Researcher: The target is ribose 5-phosphate isomerase from Clostridium. The site spans several helices and adjoining loops, with hydrophobic side chains among charged ones.

Target sequence: MYNADKYKKIIDIICSIKGIDENELCKILKDKDLKYLLFLFLKKYKCDNLERISRDFFINNKKVVNYNFRKAQEKLLINSQFREIYFEIEKEIEK

Starting antibody Fv: VH: DVQLQESGPGLVKPSQSLSLTCTVTGYSITSAFYLNWIRQFPGNKLEWMGYINLFGSTSYNPSLKSRISITRDTSKNQFFLQLNSVTTEDTATYYCAIIDFSSSYWGQGTLVTVSA VL: DIVLTQSPTIMSVSPGEKVTLTCSASSSVSGSFLYWYQQKPGSSPKVWIYSASNLASGVPARFSGSGSGTSYSLTISSMEAEDAASYFCLQTYYGRWTFGGGTKLELK

In silico complex, binder last:
């Protein structure tokens, strides 16, 4: 079920939900829940290479990516409301 | 089957507030990406008024400025419109709608007349 | 603030003829955020086409959607009586949504 072109779709869905323009992608990083959803889905669909992330989000440190992914996994396990949001977005990505 | 039903007063006086309720059955509003209010003026023009998203965050049409408020009550599976300081130009049919990326569900609409 | 312009406001078409409705955007819009709605008198709008070219469930195959950037169209390959309705385009660009002014399609 993994598709190399999921990167753009993930970003489009996340931007659409919060009204973030395509030229304002860094606003995703300023919203903790959006940032966590971003890293969860980039990892899930194997779109988490540093070249893409550094180009669009100016993150050049793999430790930052790994840290946020771990924090996002913790929230997914603990917070049912966040988990419901995650599953709704996942369903849309898979369409 | 998914159903949306608008309810509220059909007549409102100028300068007062318009309040509407959308009651949703057959679909949990916590699963909706966008819970919308849309109005249709005499002459059939449609205007998107705003939404509340699955995070509970809102986005509003700039033309309505700070007159509009959209809220939800997930325990009642309802969401609400408040439009303040109405004028006769706010006379329209008001729809609530769940508009997702590939599907939409609309109420039947309720006419609200703003008249002295 | 994206303005969607639909022209003409009213279009009369004979049965069996091809119909093309247009929606022009004041600035570029991703097709993923471009929708067409059909509305008949006395009814609420129904999504007809989503993501510029995907037919909604139950929409007859004679309908198609196309376009990109600032120019989008809805096409009916052969006009039928049941297709007479008002058609609206909608863009949902990152939380700022606008409808086109609509085209009323009439059977001649």

Modeller: All structures and outcomes here are computed predictions, untested by experiment. Numbering runs sequentially along each chain, without an antibody scheme. Each variant is built on and compared with the reference, the best design so far.

Researcher: What happens with aspartate in place of VH Asn53 and asparagine in place of VL Ser32?

Modeller: The variant is predicted to bind far worse. VH Asn53, in CDR-H2, hydrogen bonds to the backbone of target Ile17, while VL Ser32, in CDR-L1, has no consistent partner. Losing that bond may matter, but the variant has no reliable placement from which to read new contacts.

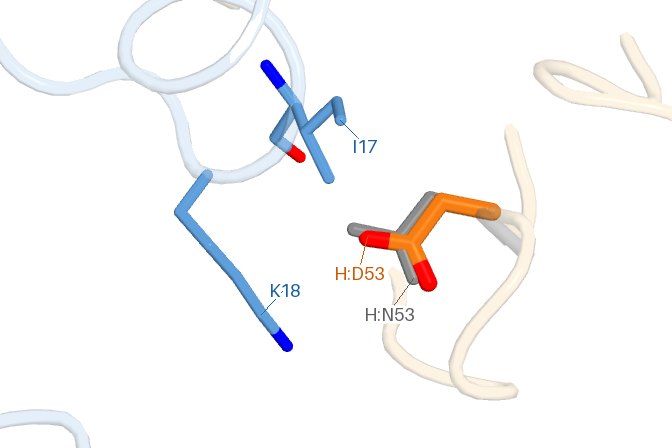
Aspartate in place of VH Asn53 near target Ile17 and Lys18, with the old side chain gray, the new one orange and target residues blue. These views use one predicted model apiece and draw its polar contacts as dashes; some don't hold up in repeat predictions, and the text doesn't count them.

Researcher: And phenylalanine in place of VH Tyr34, with tyrosine in place of VH Asp100?

Modeller: It comes out about level in the prediction, so the reference stays. Without its hydroxyl, VH residue 34 in CDR-H1 loses hydrogen bonds to target Ser16 and Ile17 but still rests against both. In CDR-H3, where aspartate has no steady contact, the tyrosine only grazes the target. The binder shifts, trading contacts elsewhere, so the hydroxyl seems dispensable in this combination.

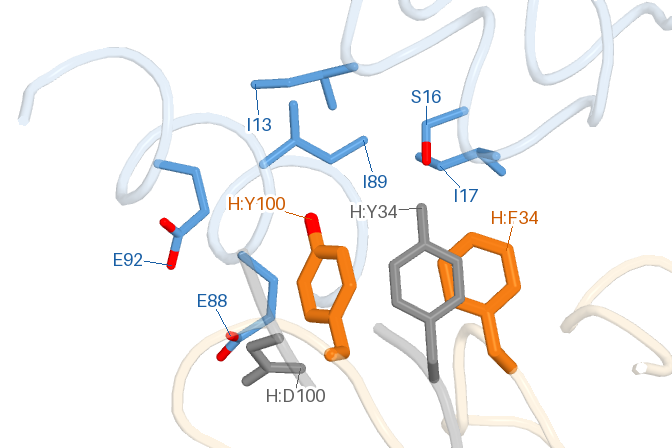
Phenylalanine in place of VH Tyr34 and tyrosine in place of VH Asp100, with target Ser16, Ile17 and Glu92.

Researcher: What about alanine in place of VH Ser31, leucine in place of VH Phe33 and phenylalanine in place of VL Tyr94?

Modeller: That is expected to be a much weaker binder, with no dependable docking. In the reference, VH Ser31 hydrogen bonds to target Glu88, VH Phe33 covers target Ile17 and Ile89, and VL Tyr94 in CDR-L3 lies along the target's Gly19 loop. Removing two hydroxyls and a ring could disturb any of these.

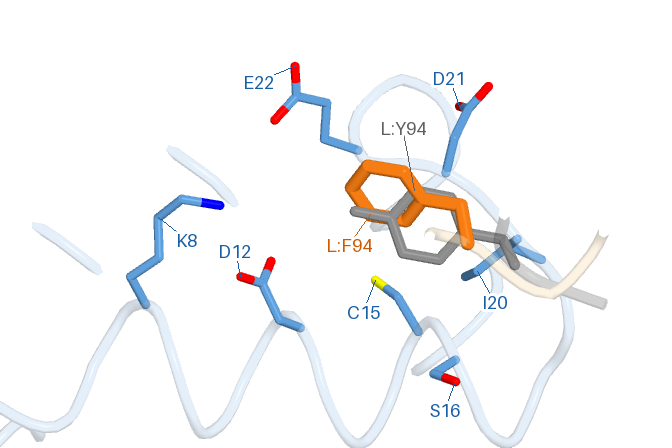
Phenylalanine in place of VL Tyr94, near target Cys15, Ser16, Ile20 and Asp21.

Researcher: Take tyrosine in place of VH Asp100, asparagine in place of VL Ser32 and glycine in place of VL Tyr94.

Modeller: This falls far behind in the prediction. Of the original residues, only VL Tyr94 makes steady contact, with target Cys15, Ser16 and Gly19 through Glu22. Glycine gives up that broad surface, a plausible cost here, though the new arrangement is too uncertain to confirm it.

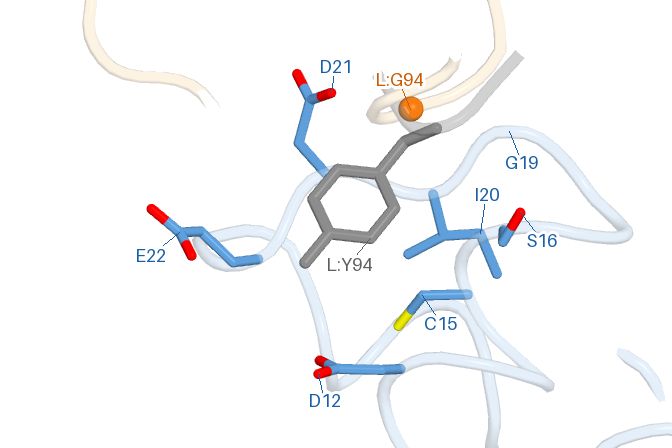
Glycine in place of VL Tyr94, beside target Gly19, Ile20 and Asp21.

Researcher: Within VH, how about glutamate in place of Phe55, tyrosine in place of Phe101 and isoleucine in place of Ser102?

Modeller: It is predicted to bind far more weakly, and its position is unresolved. VH Phe55 normally sits against target Ile17, Lys18, Leu34 and Ile85, a mostly hydrophobic patch where burying a charge is probably costly. The CDR-H3 mutations could also hurt: VH Phe101 contacts target Ile13, Ser16 and Glu92, and VH Ser102 hydrogen bonds to target Lys95.

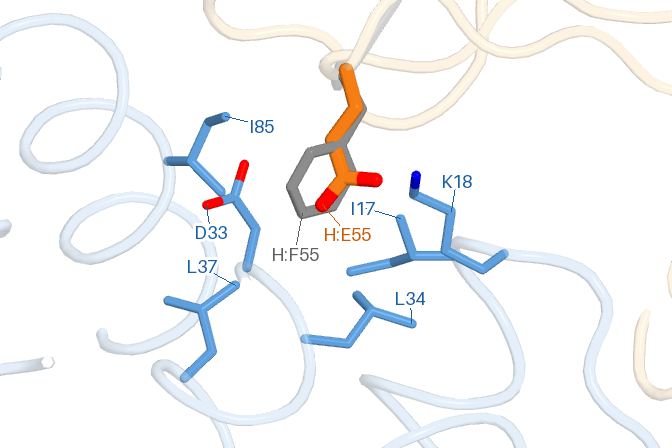
Glutamate in place of VH Phe55, with target Ile17, Lys18, Leu34 and Ile85.

Researcher: And isoleucine in place of VH Phe101 with glycine in place of VH Ser102?

Modeller: Predicted binding is much worse, with no convincing fit. The ring against target Ile13 and the serine that bonds to target Lys95 disappear together, and glycine may also loosen the loop.

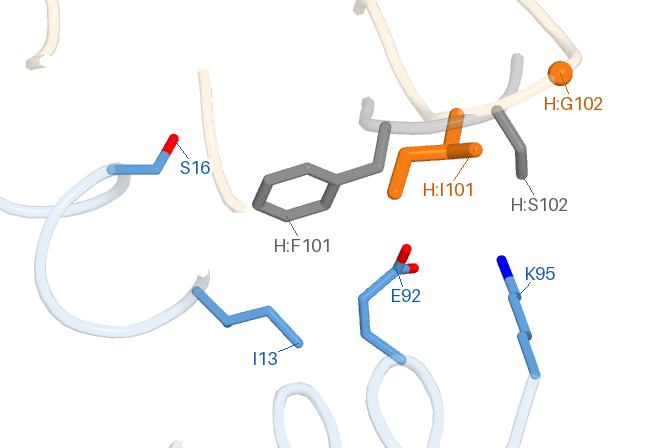
Isoleucine in place of VH Phe101 and glycine in place of VH Ser102, with target Ile13, Glu92 and Lys95.

Researcher: What about phenylalanine in place of VH Tyr34, aspartate in place of VH Asn53 and glycine in place of VL Tyr94?

Modeller: This variant is predicted to bind better and becomes the reference, carrying all three forward. The binder shifts. VH Asp53 exchanges the bond to target Ile17 for a salt bridge with target Lys18, and VH Phe34 keeps contact with target Ile17 without the hydrogen bonds. VL Gly94 replaces broad packing with a hydrogen bond between its backbone and that of target Gly19.

Each mutation appears in an earlier variant that brings no gain, so they may depend on one another. Perhaps removing the bulky VL tyrosine allows an approach that suits the aspartate.

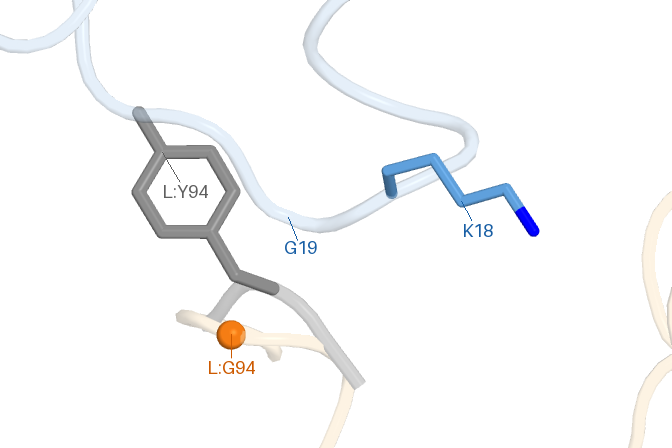
Glycine in place of VL Tyr94, with target Lys18 and Gly19.

Researcher: From there, what about isoleucine in place of VH Asp53 and threonine in place of VH Phe101?

Modeller: The pair comes out far behind in the prediction, without a trustworthy placement. Isoleucine cannot form the salt bridge to target Lys18, and threonine offers much less surface to target Ser16 and Glu92. Either loss could be responsible.

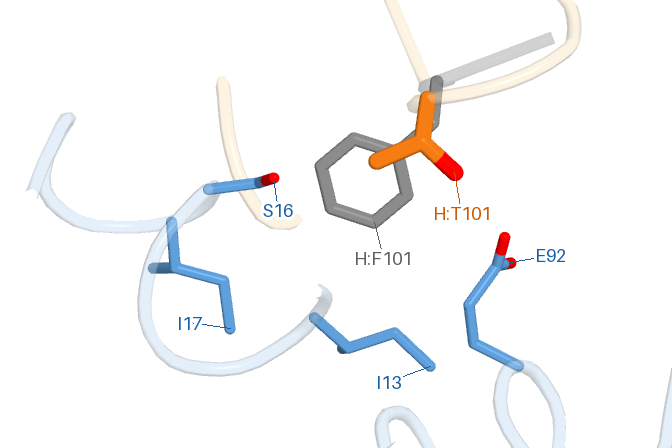
Threonine in place of VH Phe101, near target Ser16 and Glu92.

Researcher: Consider leucine in place of VH Phe33 and tyrosine in place of VH Phe55.

Modeller: A much weaker binder is expected. In the reference, VH Phe33 meets target Ile17, Ile89 and Glu92, while the patch under VH Phe55 now includes target Leu37. Leucine may underfill one space and the hydroxyl may lack a partner in the other, but no clear complex emerges.

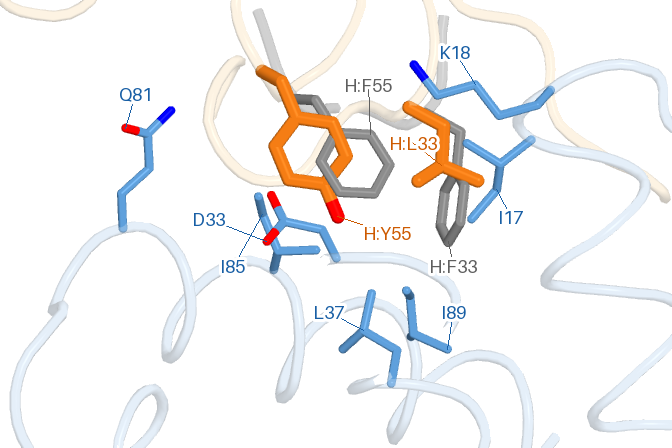
Tyrosine in place of VH Phe55 and leucine in place of VH Phe33, with target Ile17, Leu37, Ile85 and Ile89.

Researcher: And isoleucine in place of VH Phe33, with valine in place of VL Gly94?

Modeller: It is predicted to bind far worse, with no settled orientation. Branched isoleucine may not reproduce the flat ring's fit against target Ile17 and Ile89, and valine may obstruct the backbone's approach to target Gly19.

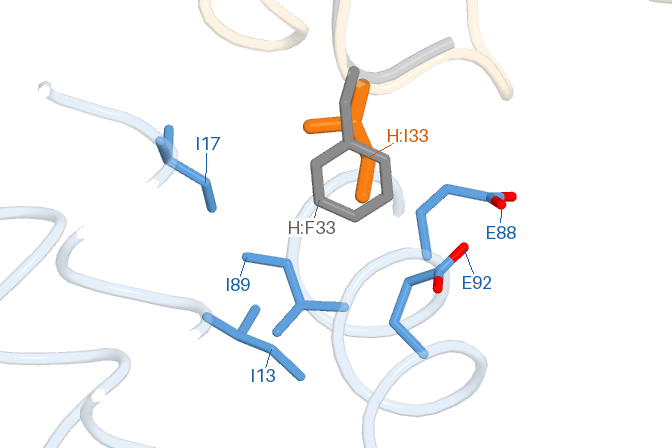
Isoleucine in place of VH Phe33, near target Ile17, Ile89 and Glu92.

Researcher: What comes of glutamate in place of VH Thr30 and tyrosine in place of VH Leu54?

Modeller: Binding is predicted to be much weaker. VH Thr30 just brushes target Glu88, which could repel a glutamate. VH Leu54 nestles against target Ile85, Glu88 and Ile89, where tyrosine may be too large. The variant's own contacts remain uncertain.

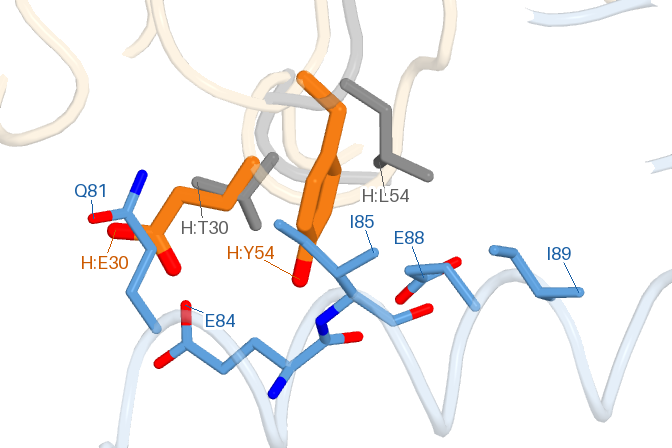
Tyrosine in place of VH Leu54 and glutamate in place of VH Thr30, with target Ile85, Glu88 and Ile89.

Researcher: How about tyrosine in place of VH Phe34, aspartate in place of VH Leu54 and serine in place of VL Tyr93?

Modeller: The prediction puts it far behind and cannot place it reliably. Aspartate would bring negative charge beside target Ile85 and Glu88. Serine probably cannot match VL Tyr93, which leans on target Asp21 and hydrogen bonds to target Glu24. The restored hydroxyl near target Ile17 may also no longer fit.

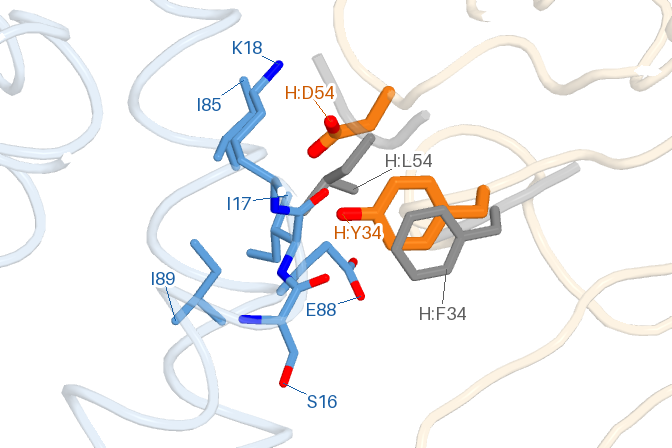
Aspartate in place of VH Leu54 and tyrosine in place of VH Phe34, with target Ile17, Ile85 and Glu88.

Researcher: Take tryptophan in place of VH Phe55 and leucine in place of VL Phe33.

Modeller: This is predicted to bind far more weakly, with no well-defined complex. Tryptophan may overfill the patch around target Leu34 and Leu37, while leucine removes the ring lying on target Gly19, Ile20 and Asp21.

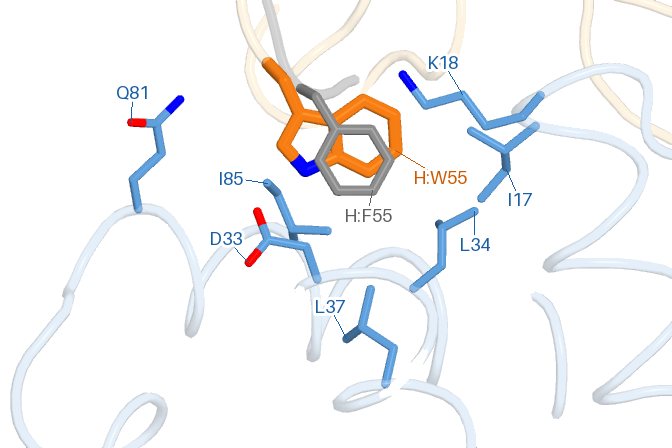
Tryptophan in place of VH Phe55, with target Ile17, Leu34, Leu37 and Ile85.

Researcher: Within VH, what about tyrosine in place of Phe33, serine in place of Asp53 and lysine in place of Phe101?

Modeller: It is expected to be a far weaker binder, and its docking is unclear. The mutations add a hydroxyl near target Ile17 and Ile89, remove the salt bridge to target Lys18 and replace the ring on target Ser16 and Glu92. Any attraction between lysine and that glutamate apparently cannot compensate.

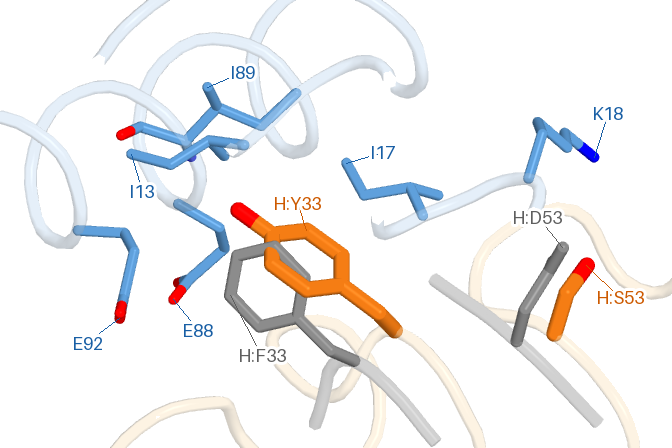
Tyrosine in place of VH Phe33 and serine in place of VH Asp53, with target Ile17, Lys18 and Ile89.

Researcher: And isoleucine in place of VH Leu54, with asparagine in place of VL Ser32?

Modeller: The variant is predicted to bind more tightly, and both mutations enter the reference. VH Ile54 keeps contact with target Ile85 and Glu88 but loses Ile89. VL Asn32 lightly meets target Asp12, where serine has no steady contact, and VH Phe33 gains contact with target Glu88. These small changes do not clearly explain the gain, and neither mutation can take sole credit.

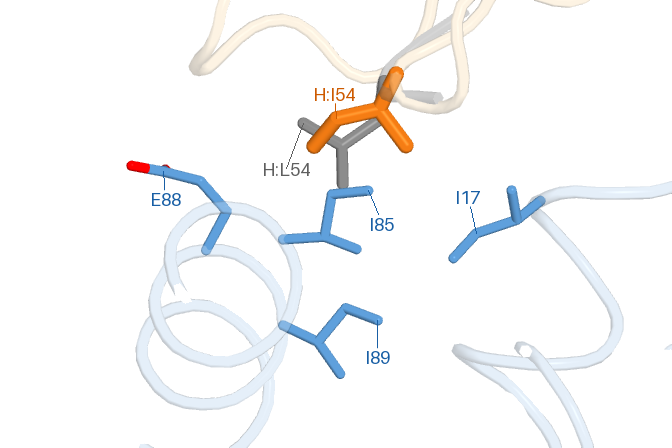
Isoleucine in place of VH Leu54, near target Ile85, Glu88 and Ile89.

Researcher: Within VL, how about tyrosine in place of Phe33 and asparagine in place of Gly94?

Modeller: That is predicted to bind worse. The ring moves from target Gly19, Ile20 and Asp21 to Ser16, and asparagine only skims the loop, without the backbone bond to target Gly19. VL Tyr93 also switches its hydrogen bond from target Glu24 to Asp21. Together these suggest a poorer fit along the loop.

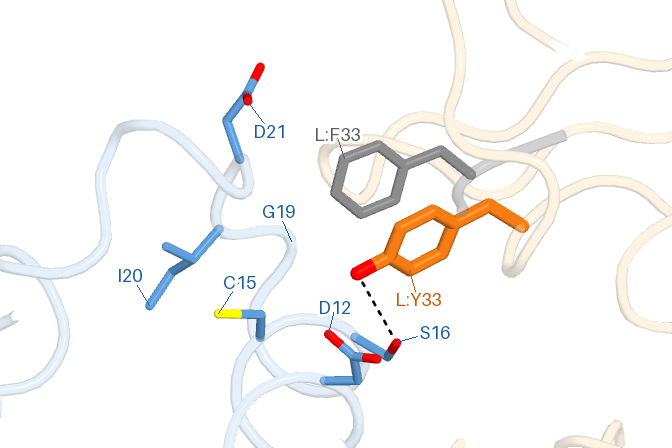
Tyrosine in place of VL Phe33, with target Ser16, Gly19, Ile20 and Asp21.

Researcher: What about alanine in place of VH Phe55 and histidine in place of VL Asn32?

Modeller: It comes out far behind in the prediction, with no secure placement. VL Asn32 hardly reaches target Asp12, whereas VH Phe55 covers target Ile17, Leu34, Leu37 and Ile85. Leaving that patch unfilled is the likelier cause, although histidine may contribute.

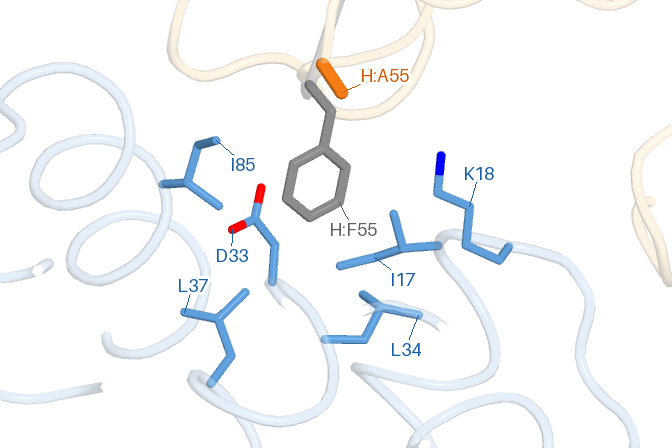
Alanine in place of VH Phe55, with target Ile17, Leu34, Leu37 and Ile85.

Researcher: Which design is best overall?

Modeller: The one with VH Phe34, Asp53 and Ile54 and VL Asn32 and Gly94. It is predicted to bind far better than the start, with a confidently modelled interface.

Its sequences are: VH: DVQLQESGPGLVKPSQSLSLTCTVTGYSITSAFFLNWIRQFPGNKLEWMGYIDIFGSTSYNPSLKSRISITRDTSKNQFFLQLNSVTTEDTATYYCAIIDFSSSYWGQGTLVTVSA VL: DIVLTQSPTIMSVSPGEKVTLTCSASSSVSGNFLYWYQQKPGSSPKVWIYSASNLASGVPARFSGSGSGTSYSLTISSMEAEDAASYFCLQTYGGRWTFGGGTKLELK

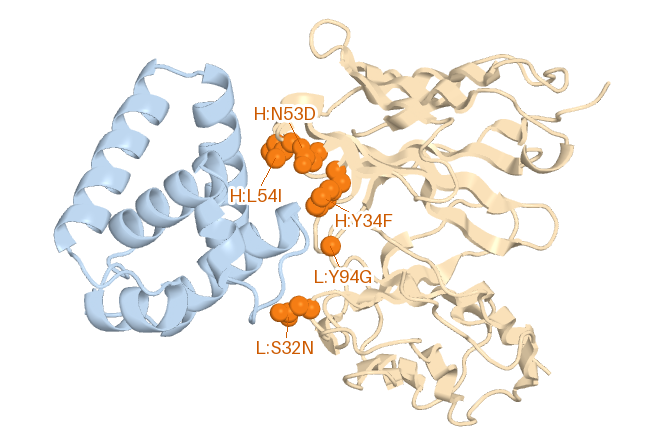
The whole final complex, with the target pale blue, the binder pale orange and side chains that differ from the start as orange spheres.

Researcher: So what does this target want from a binder?

Modeller: The predictions favor a hydrophobic center, with phenylalanines at VH 33, 34 and 55 around target Ile17, an aliphatic residue at VH 54 against target Ile85, and phenylalanine at VH 101 on target Ser16 and Glu92. Polar partners surround it: VH Asp53 for target Lys18, VH Ser31 for target Glu88, and VH Asp100 for target Lys95, though that aspartate also lies near the like-charged target Glu92. Along the target loop from Gly19 to Glu24, they favor VL Phe33 and Tyr93, with glycine at VL 94 letting the backbones meet.

They disfavor variants that shrink, enlarge or add polarity to VH Phe33, Phe55 or Phe101, put charge or a ring at VH 54, or replace VL Gly94 once its backbone bond forms. Because the mutations all come in groups, each preference is an inference that may depend on the surrounding residues.